Biochemist: The target is an ABM domain-containing protein from Mycoplasmopsis, possibly just one domain of it: MIYAIFRKVKIKLESKSIFEKTVSLWIDEVKKEEYNLSFDGYWVNDNTFIFMERWSTLEKYKKFAKKEEVILQWKSLAKYFSEEIKTYEGNTIC

The starting design is an 83-residue minibinder: SAAFYKALKDALDIQLAILRFLYSMADKEDKKELTKGMREQLDFMDEFEEEAAKGETEEIERKAVTFISKMTPFISYIAKKQQ

Modelled complex:
């Protein structure tokens, strides 16, 4: 079953410009992975951003997500977050 | 001073952004080296923030100057390989 991840974050006011200019670097890098089906990001208001990922399976996602380079890439992006509001993860049923 | 601390923090933020940019352009071998560099960068930035929270900025500011200087030739080396 396809595995979906939604991450909702708030972006620091002072970092919004650099975040917006550079977030696609990470998104585009992840989209090179064979088992990544989609990765999108969008603003839901002035400072709240959602990452949406779809992976072929939970196991393929977990194998990718535990790599040190992946953890470090997310840590680097997290320097721009004022808050990590919610993450929803799950297998799709349809 | 507060101004110098801010300048060092901004320099560390810029260095991180450069490392992220170089990673996106790098081949697999350079990505391995950049991962090591990014680990060092993020570890130092954590230390920098942690020590500043304790109010002991003079020593960490000196360490930051040294760290930034160390990372400059590494960044230059990787950037040249990507020409």
């Amino acid at each position: 079953m396809i595995y979906a991840i939604f991450r909702k974050v708030k972006i620091k006011l002072e970092s919004k410009s650099i975040f917006e200019k550079t977030v696609s670097l990470w998104i585009d890098e992840v989209k090179k992975e064979e088992y990544n089906l989609s990765f999108d990001g969008y603003w839901v208001n002035d400072n709240t951003f959602i990452f949406m990922e779809r992976w072929s399976t939970l196991e393929k996602y977990k194998k990718f997500a535990k790599k040190e380079e992946v953890i470090l890439q997310w840590k680097s992006l997290a320097k721009y977050f004022s808050e990590e509001i919610k993450t929803y993860e799950g297998n799709t049923i349809c | 001073s507060a101004a110098f601390y801010k300048a060092l923090k901004d320099a560390l933020d810029i260095q991180l952004a450069i490392l992220r940019f170089l990673y996106s352009m790098a081949d697999k071998e350079d990505k391995k080296e950049l991962t090591k560099g990014m680990r060092e960068q993020l570890d130092f930035m954590d230390e920098f923030e942690e020590e500043a929270a304790k109010g002991e900025t003079e020593e960490i500011e000196r360490k930051a100057v040294t760290f930034i200087s160390k990372m400059t030739p590494f960044i230059s080396y990787i950037a040249k390989k990507q020409q």

How does it sit?

Structural biologist: These structures and outcomes are computed predictions, and real binding may differ. Two binder helices lie against a helical face of the target. On helix 1, L16 touches the target's S76 and K79, R20 hydrogen-bonds to T22 and S76, and Y23 meets E29 and Q73. On helix 2, L42 rests against the target's L72, K75, S76 and K79. Salt bridges join binder K31 to E29, R39 to E68, D46 to K75 and K79, and E49 to K79.

Biochemist: Is predicted binding preserved, improved or reduced following L16→D, F21→R and E49→P?

Structural biologist: Reduced. D16 trades leucine's packing for a hydrogen bond to the target's S76, while R21 makes fuller contact with its L25. P49 gives up the salt bridge to target K79 and may strain helix 2. The step doesn't separate these effects.

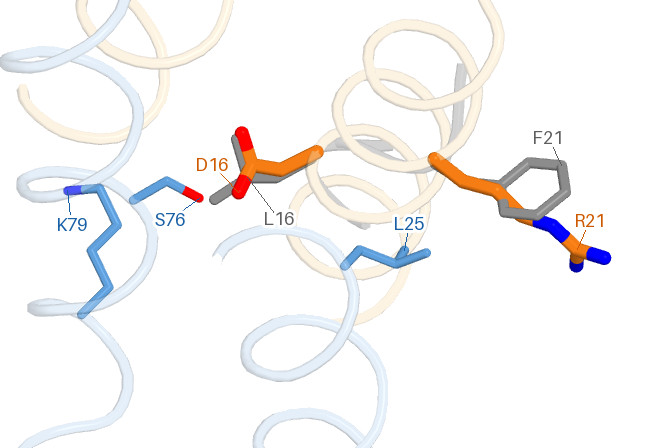
L16→D and F21→R beside L25, S76 and K79, with old side chains gray, new ones orange and target residues blue. Each close-up shows one of several predicted models, with close polar atoms joined by dashes; the discussion ignores those that don't recur across predictions.

Biochemist: Tell me if R39→P with M45→D compromises predicted binding.

Structural biologist: Yes, severely, and no reliable pose emerges. R39 pairs with the target's E68 and lies against L72, whereas M45 only grazes K79. Proline cannot form that salt bridge and lacks the backbone NH a helix needs, so it is a plausible cause, though D45 may contribute.

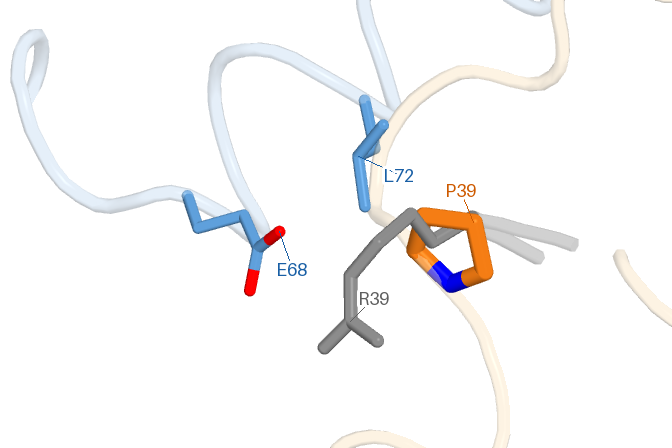
R39→P near target E68 and L72, with the variant laid onto the earlier design's pose.

Biochemist: Up, down or flat: how do R20→K, Y23→L and M38→F affect predicted binding?

Structural biologist: Down. K20 hydrogen-bonds to the target's Q73 and S76 but loses arginine's bonds to T22 and its contact with L77. L23 no longer reaches target E29. F38 sits more fully against target L72, Q73 and S76 than methionine does, yet the combination loses ground.

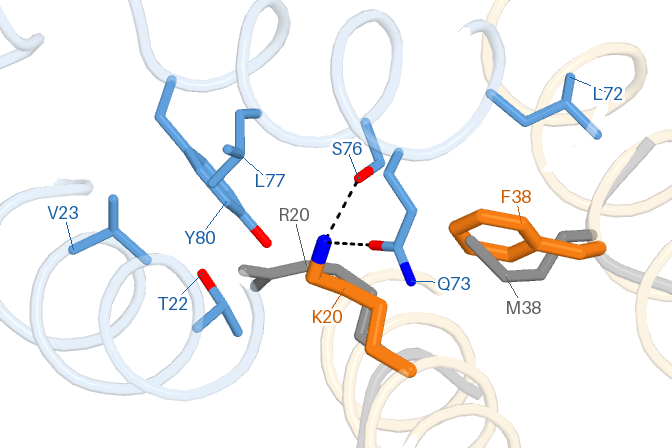
R20→K and M38→F among target T22, V23, L72, Q73, S76, L77 and Y80.

Biochemist: Is A17→G predicted to improve on the parent sequence, our best so far?

Structural biologist: No, it's a setback. Both residues merely brush the target's Y80, so the contacts don't explain it. Glycine's flexibility may make helix 1 less stable.

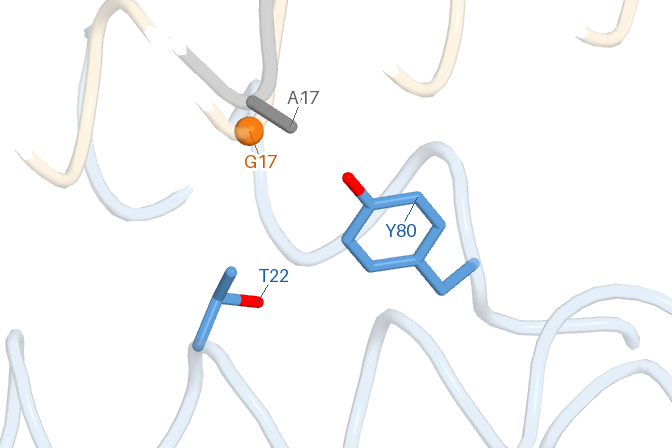
A17→G near target T22 and Y80.

Biochemist: Is predicted binding preserved with D46→Y?

Structural biologist: No, it's reduced. Tyrosine leans against the target's K79 but gives up aspartate's salt bridges to K75 and K79. Neighbouring lysines offer a natural site for a negative charge, and a neutral ring seems a poor replacement.

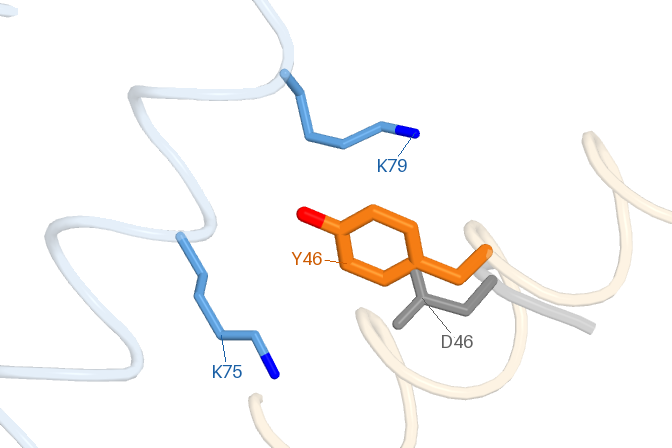
D46→Y beside target K75 and K79.

Biochemist: Do M38→A, R39→E and E49→Q leave predicted binding preserved, improved or reduced?

Structural biologist: Greatly reduced, with no dependable placement of the binder. In the parent's arrangement, E39 would face the like-charged target E68, Q49 would lack the charge that pairs with K79, and A38 would offer less surface near L72. Any of these could matter.

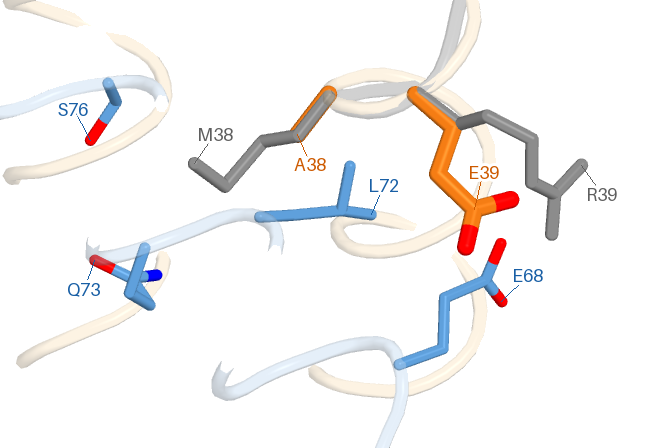
R39→E and M38→A near target E68, L72, Q73 and S76, with the variant laid onto the earlier design's pose.

Biochemist: Tell me whether L42→M is expected to compromise binding.

Structural biologist: Yes, badly. The prediction no longer settles on a trustworthy complex. L42 nestles among the target's L72, K75, S76 and K79. Methionine is also hydrophobic, but unbranched and more flexible, so I infer that leucine's shape matters here.

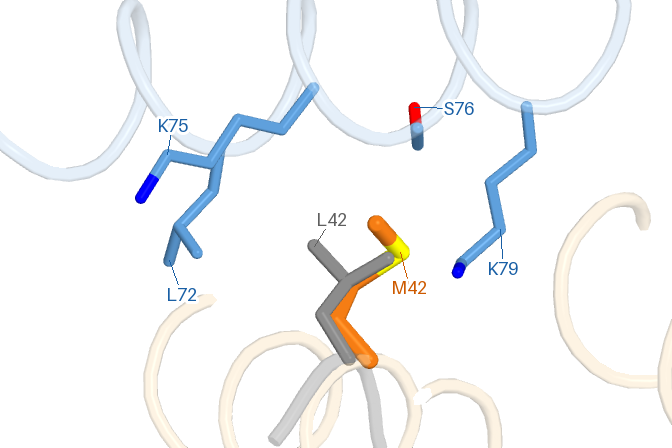
L42→M among target L72, K75, S76 and K79.

Biochemist: Up, down or flat for predicted binding with L16→E, F21→Y and M38→F?

Structural biologist: Down. E16 swaps nonpolar contact for a hydrogen bond to the target's S76, Y21 finds no lasting partner, and F38 again meets target L72, Q73 and S76. Binder R20 also loses several contacts. An acid at 16 may be unsuitable, but neither acid is tested alone.

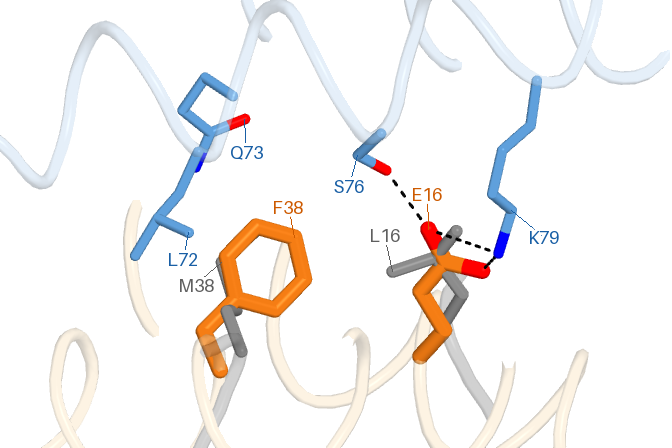
M38→F and L16→E near target L72, Q73, S76 and K79.

Biochemist: Would R20→M be a predicted improvement on the parent sequence?

Structural biologist: Yes, an improvement. Methionine keeps the packing against the target's T22, S76 and L77 while giving up arginine's hydrogen bonds. Burying a charge near L77 may cost more than those bonds repay. M20 goes into the parent sequence.

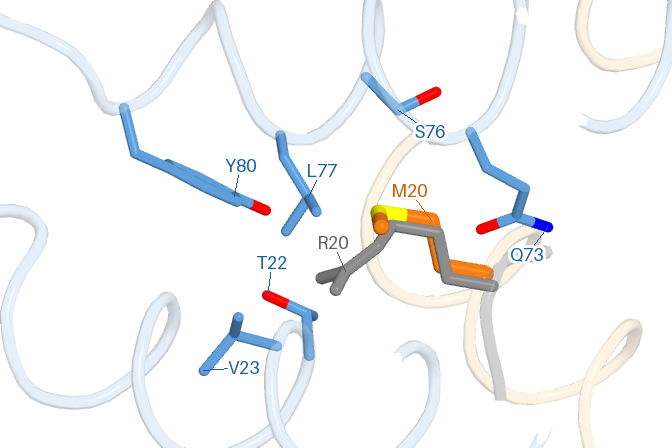
R20→M among target T22, V23, Q73, S76, L77 and Y80.

Biochemist: Is predicted binding preserved with L16→M, M25→Y and Y77→R?

Structural biologist: Preserved and improved. M16 stays against the target's S76 but leaves K79. Binder positions 25 and 77 have no persistent target contact before or after. Elsewhere, D13 gains a hydrogen bond to target Y80, and M20 shifts from S76 and L77 toward L25 and W26. No single substitution can take the credit, and all three carry forward.

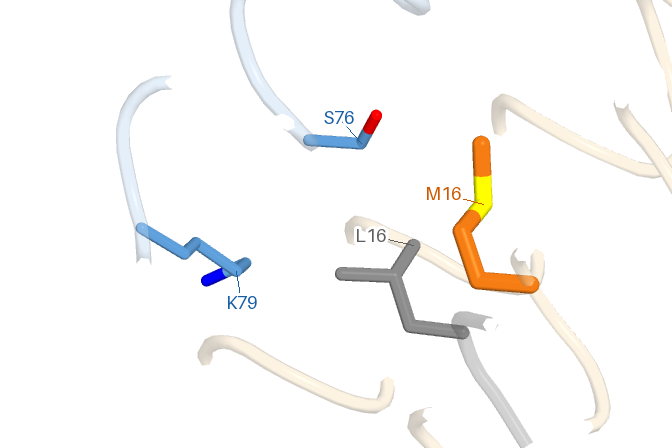
L16→M near target S76 and K79.

Biochemist: Following Y23→R, is predicted binding preserved, improved or reduced?

Structural biologist: Reduced. In this parent, the tyrosine lies against the target's E29 and E69. Arginine forms a salt bridge with E29 but loses that packing, and binder M20 parts from target L25 and W26. Even between acidic residues, a ring's broad surface may be worth more than an ion pair.

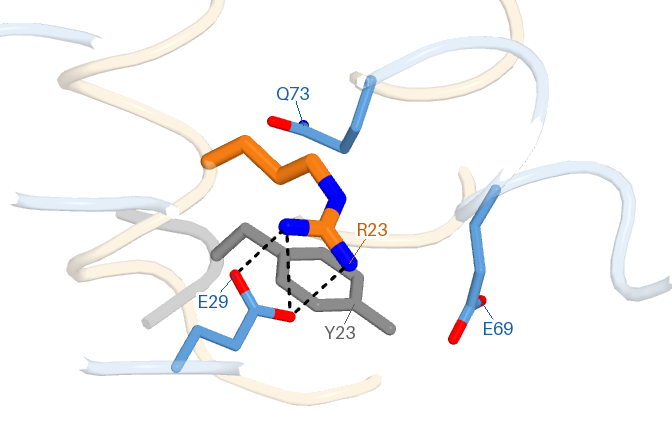
Y23→R near target E29, E69 and Q73.

Biochemist: Tell me if M38→Y compromises predicted binding.

Structural biologist: Yes, heavily. Tyrosine keeps methionine's contact with the target's Q73 and adds packing and a hydrogen bond at S76. However, binder D13 loses target Y80, and M20 loses L25. The bulky ring may shift how the binder sits, and both phenylalanine variants at this position also fare worse than their parent.

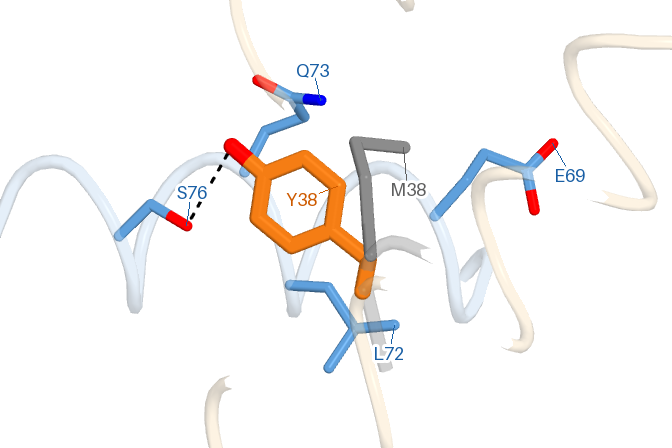
M38→Y near target E69, L72, Q73 and S76.

Biochemist: Is predicted binding up, down or flat with Y23→H and S24→A?

Structural biologist: Sharply down. H23 keeps the target's E69 and hydrogen-bonds to Q73, but loses E29. A24 touches target L25, while the backbone hydrogen bond between position 24 and target K32 disappears. Binder D13 also loses Y80. The smaller, more polar ring may fit poorly, but its effect isn't isolated.

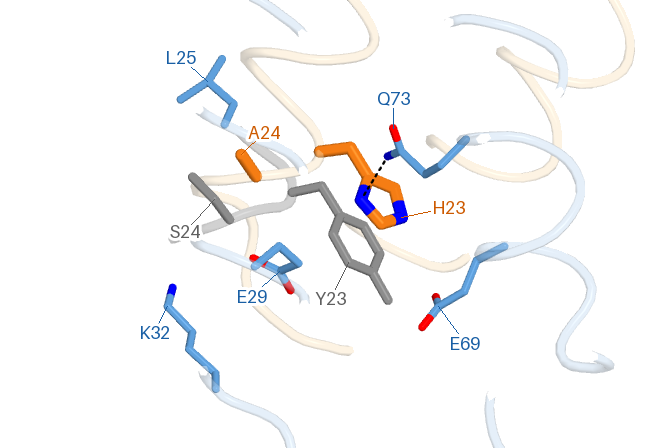
Y23→H and S24→A near target L25, E29, K32, E69 and Q73.

Biochemist: Are M16→V, Y23→R and T35→F together predicted to improve on the parent sequence?

Structural biologist: No, they're a large setback. V16 still touches the target's S76, R23 pairs with E29, and F35 adds L72 to threonine's contacts with E68 and E69. R23 is already unfavorable alone. The additional loss could reflect valine's weak preference for helices or the bulk of F35.

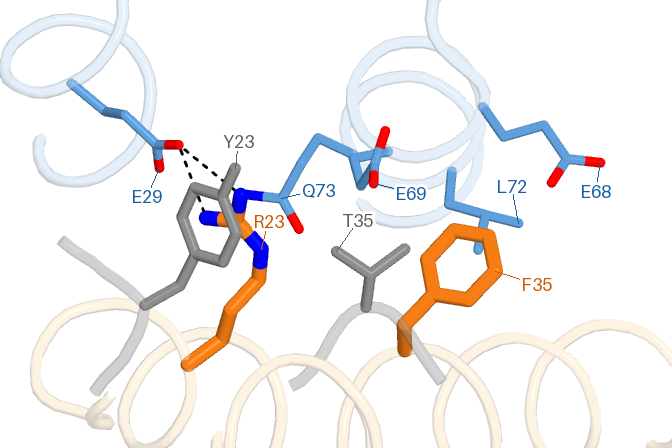
Y23→R and T35→F near target E29, E68, E69, L72 and Q73.

Biochemist: Does D46→P preserve predicted binding?

Structural biologist: No, it's greatly reduced, and the binder's position becomes uncertain. Like tyrosine, proline removes the charge that pairs with the target's K75 and K79. It probably also distorts helix 2, which could explain the larger penalty.

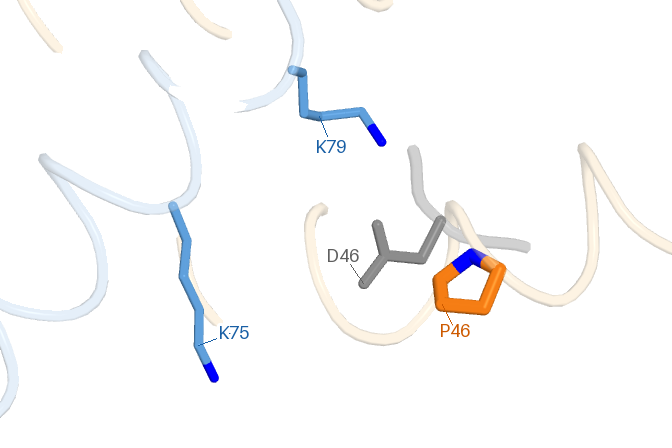
D46→P near target K75 and K79.

Biochemist: With D13→Y and Y23→F, is predicted binding preserved, improved or reduced?

Structural biologist: Improved. Y13 gives up aspartate's hydrogen bond to the target's Y80 and lies against both K79 and Y80. F23 retains the contacts with target E29 and E69, so the hydroxyl appears dispensable. Binder M16 gains K79 and Y80, and A17 gains I18, although M20 loses some contacts. A broader nonpolar patch around Y80 may help, but the substitutions are only tested together. Both join the parent sequence.

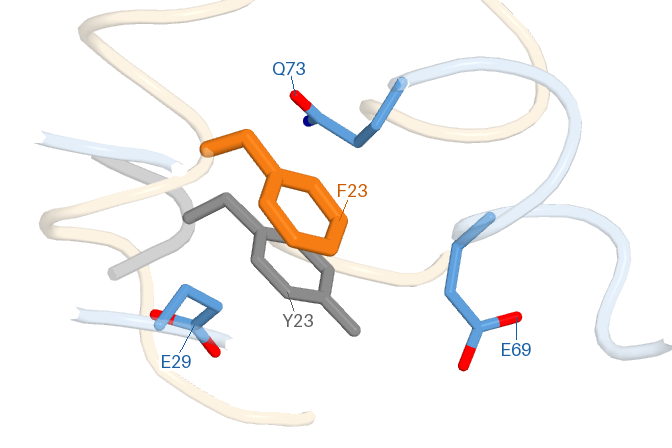
Y23→F near target E29, E69 and Q73.

Biochemist: Tell me if Y13→F, T35→V and D46→Q compromise predicted binding.

Structural biologist: Yes, severely. F13 keeps the target's K79 and Y80, and V35 keeps E68 and E69. Q46, however, only skims K79 and loses the salt bridges to the target lysines. That echoes the other substitutions at 46, though the hydroxyls lost at 13 and 35 may count too.

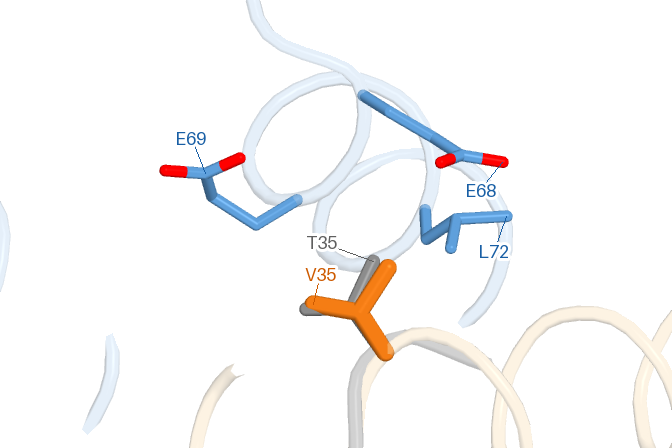
T35→V near target E68, E69 and L72.

Biochemist: Up, down or flat: what do R39→K and L42→Y do to predicted binding?

Structural biologist: Far down. K39 stays against the target's L72 but loses the salt bridge to E68 despite keeping its charge, perhaps because lysine is shorter. Y42 touches target K75, S76 and K79 but loses L72, and binder M16 comes away from K79 and Y80. Either substitution could be responsible.

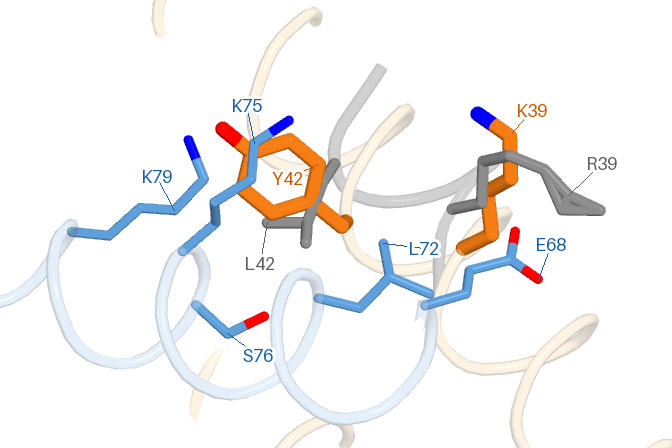
L42→Y and R39→K among target E68, L72, K75, S76 and K79.

Biochemist: Which design comes out best overall?

Structural biologist: The one carrying D13→Y, L16→M, R20→M, Y23→F, M25→Y and Y77→R. It has a confidently modelled interface and is predicted to bind far better than the start: SAAFYKALKDALYIQMAILMFLFSYADKEDKKELTKGMREQLDFMDEFEEEAAKGETEEIERKAVTFISKMTPFISRIAKKQQ

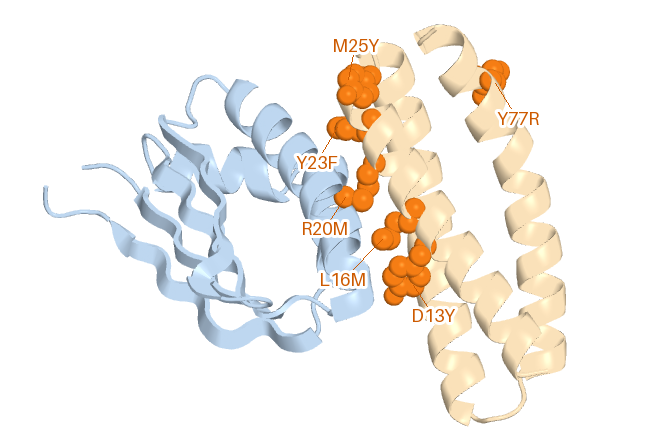
The final complex, with the target pale blue, the binder pale orange and side chains that differ from the start as orange spheres.

Biochemist: What does this target want from a binder?

Structural biologist: On helix 1, the predictions favor largely nonpolar side chains. The clearest case is methionine at 20, against the target's T22, S76 and L77. The best design also has Y13 and M16 against target K79 and Y80, F21 against I18, K21, T22 and L25, and a phenyl ring at 23 across E29 and E69, though the evidence for these comes mostly from combined substitutions.

On helix 2, they favor leucine at 42 and methionine at 38 beside target L72, surrounded by complementary charges: R39 for target E68, D46 for K75 and K79, and, less directly tested, E49 for K79. K31 pairs with target E29 but is never varied.

They argue against proline in helix 2, glycine at 17, arginine at 23, aromatic bulk at 38, replacing L42 and removing the charge at 46. An added hydrogen bond or salt bridge often fails to improve predicted binding here when existing packing is lost along the way.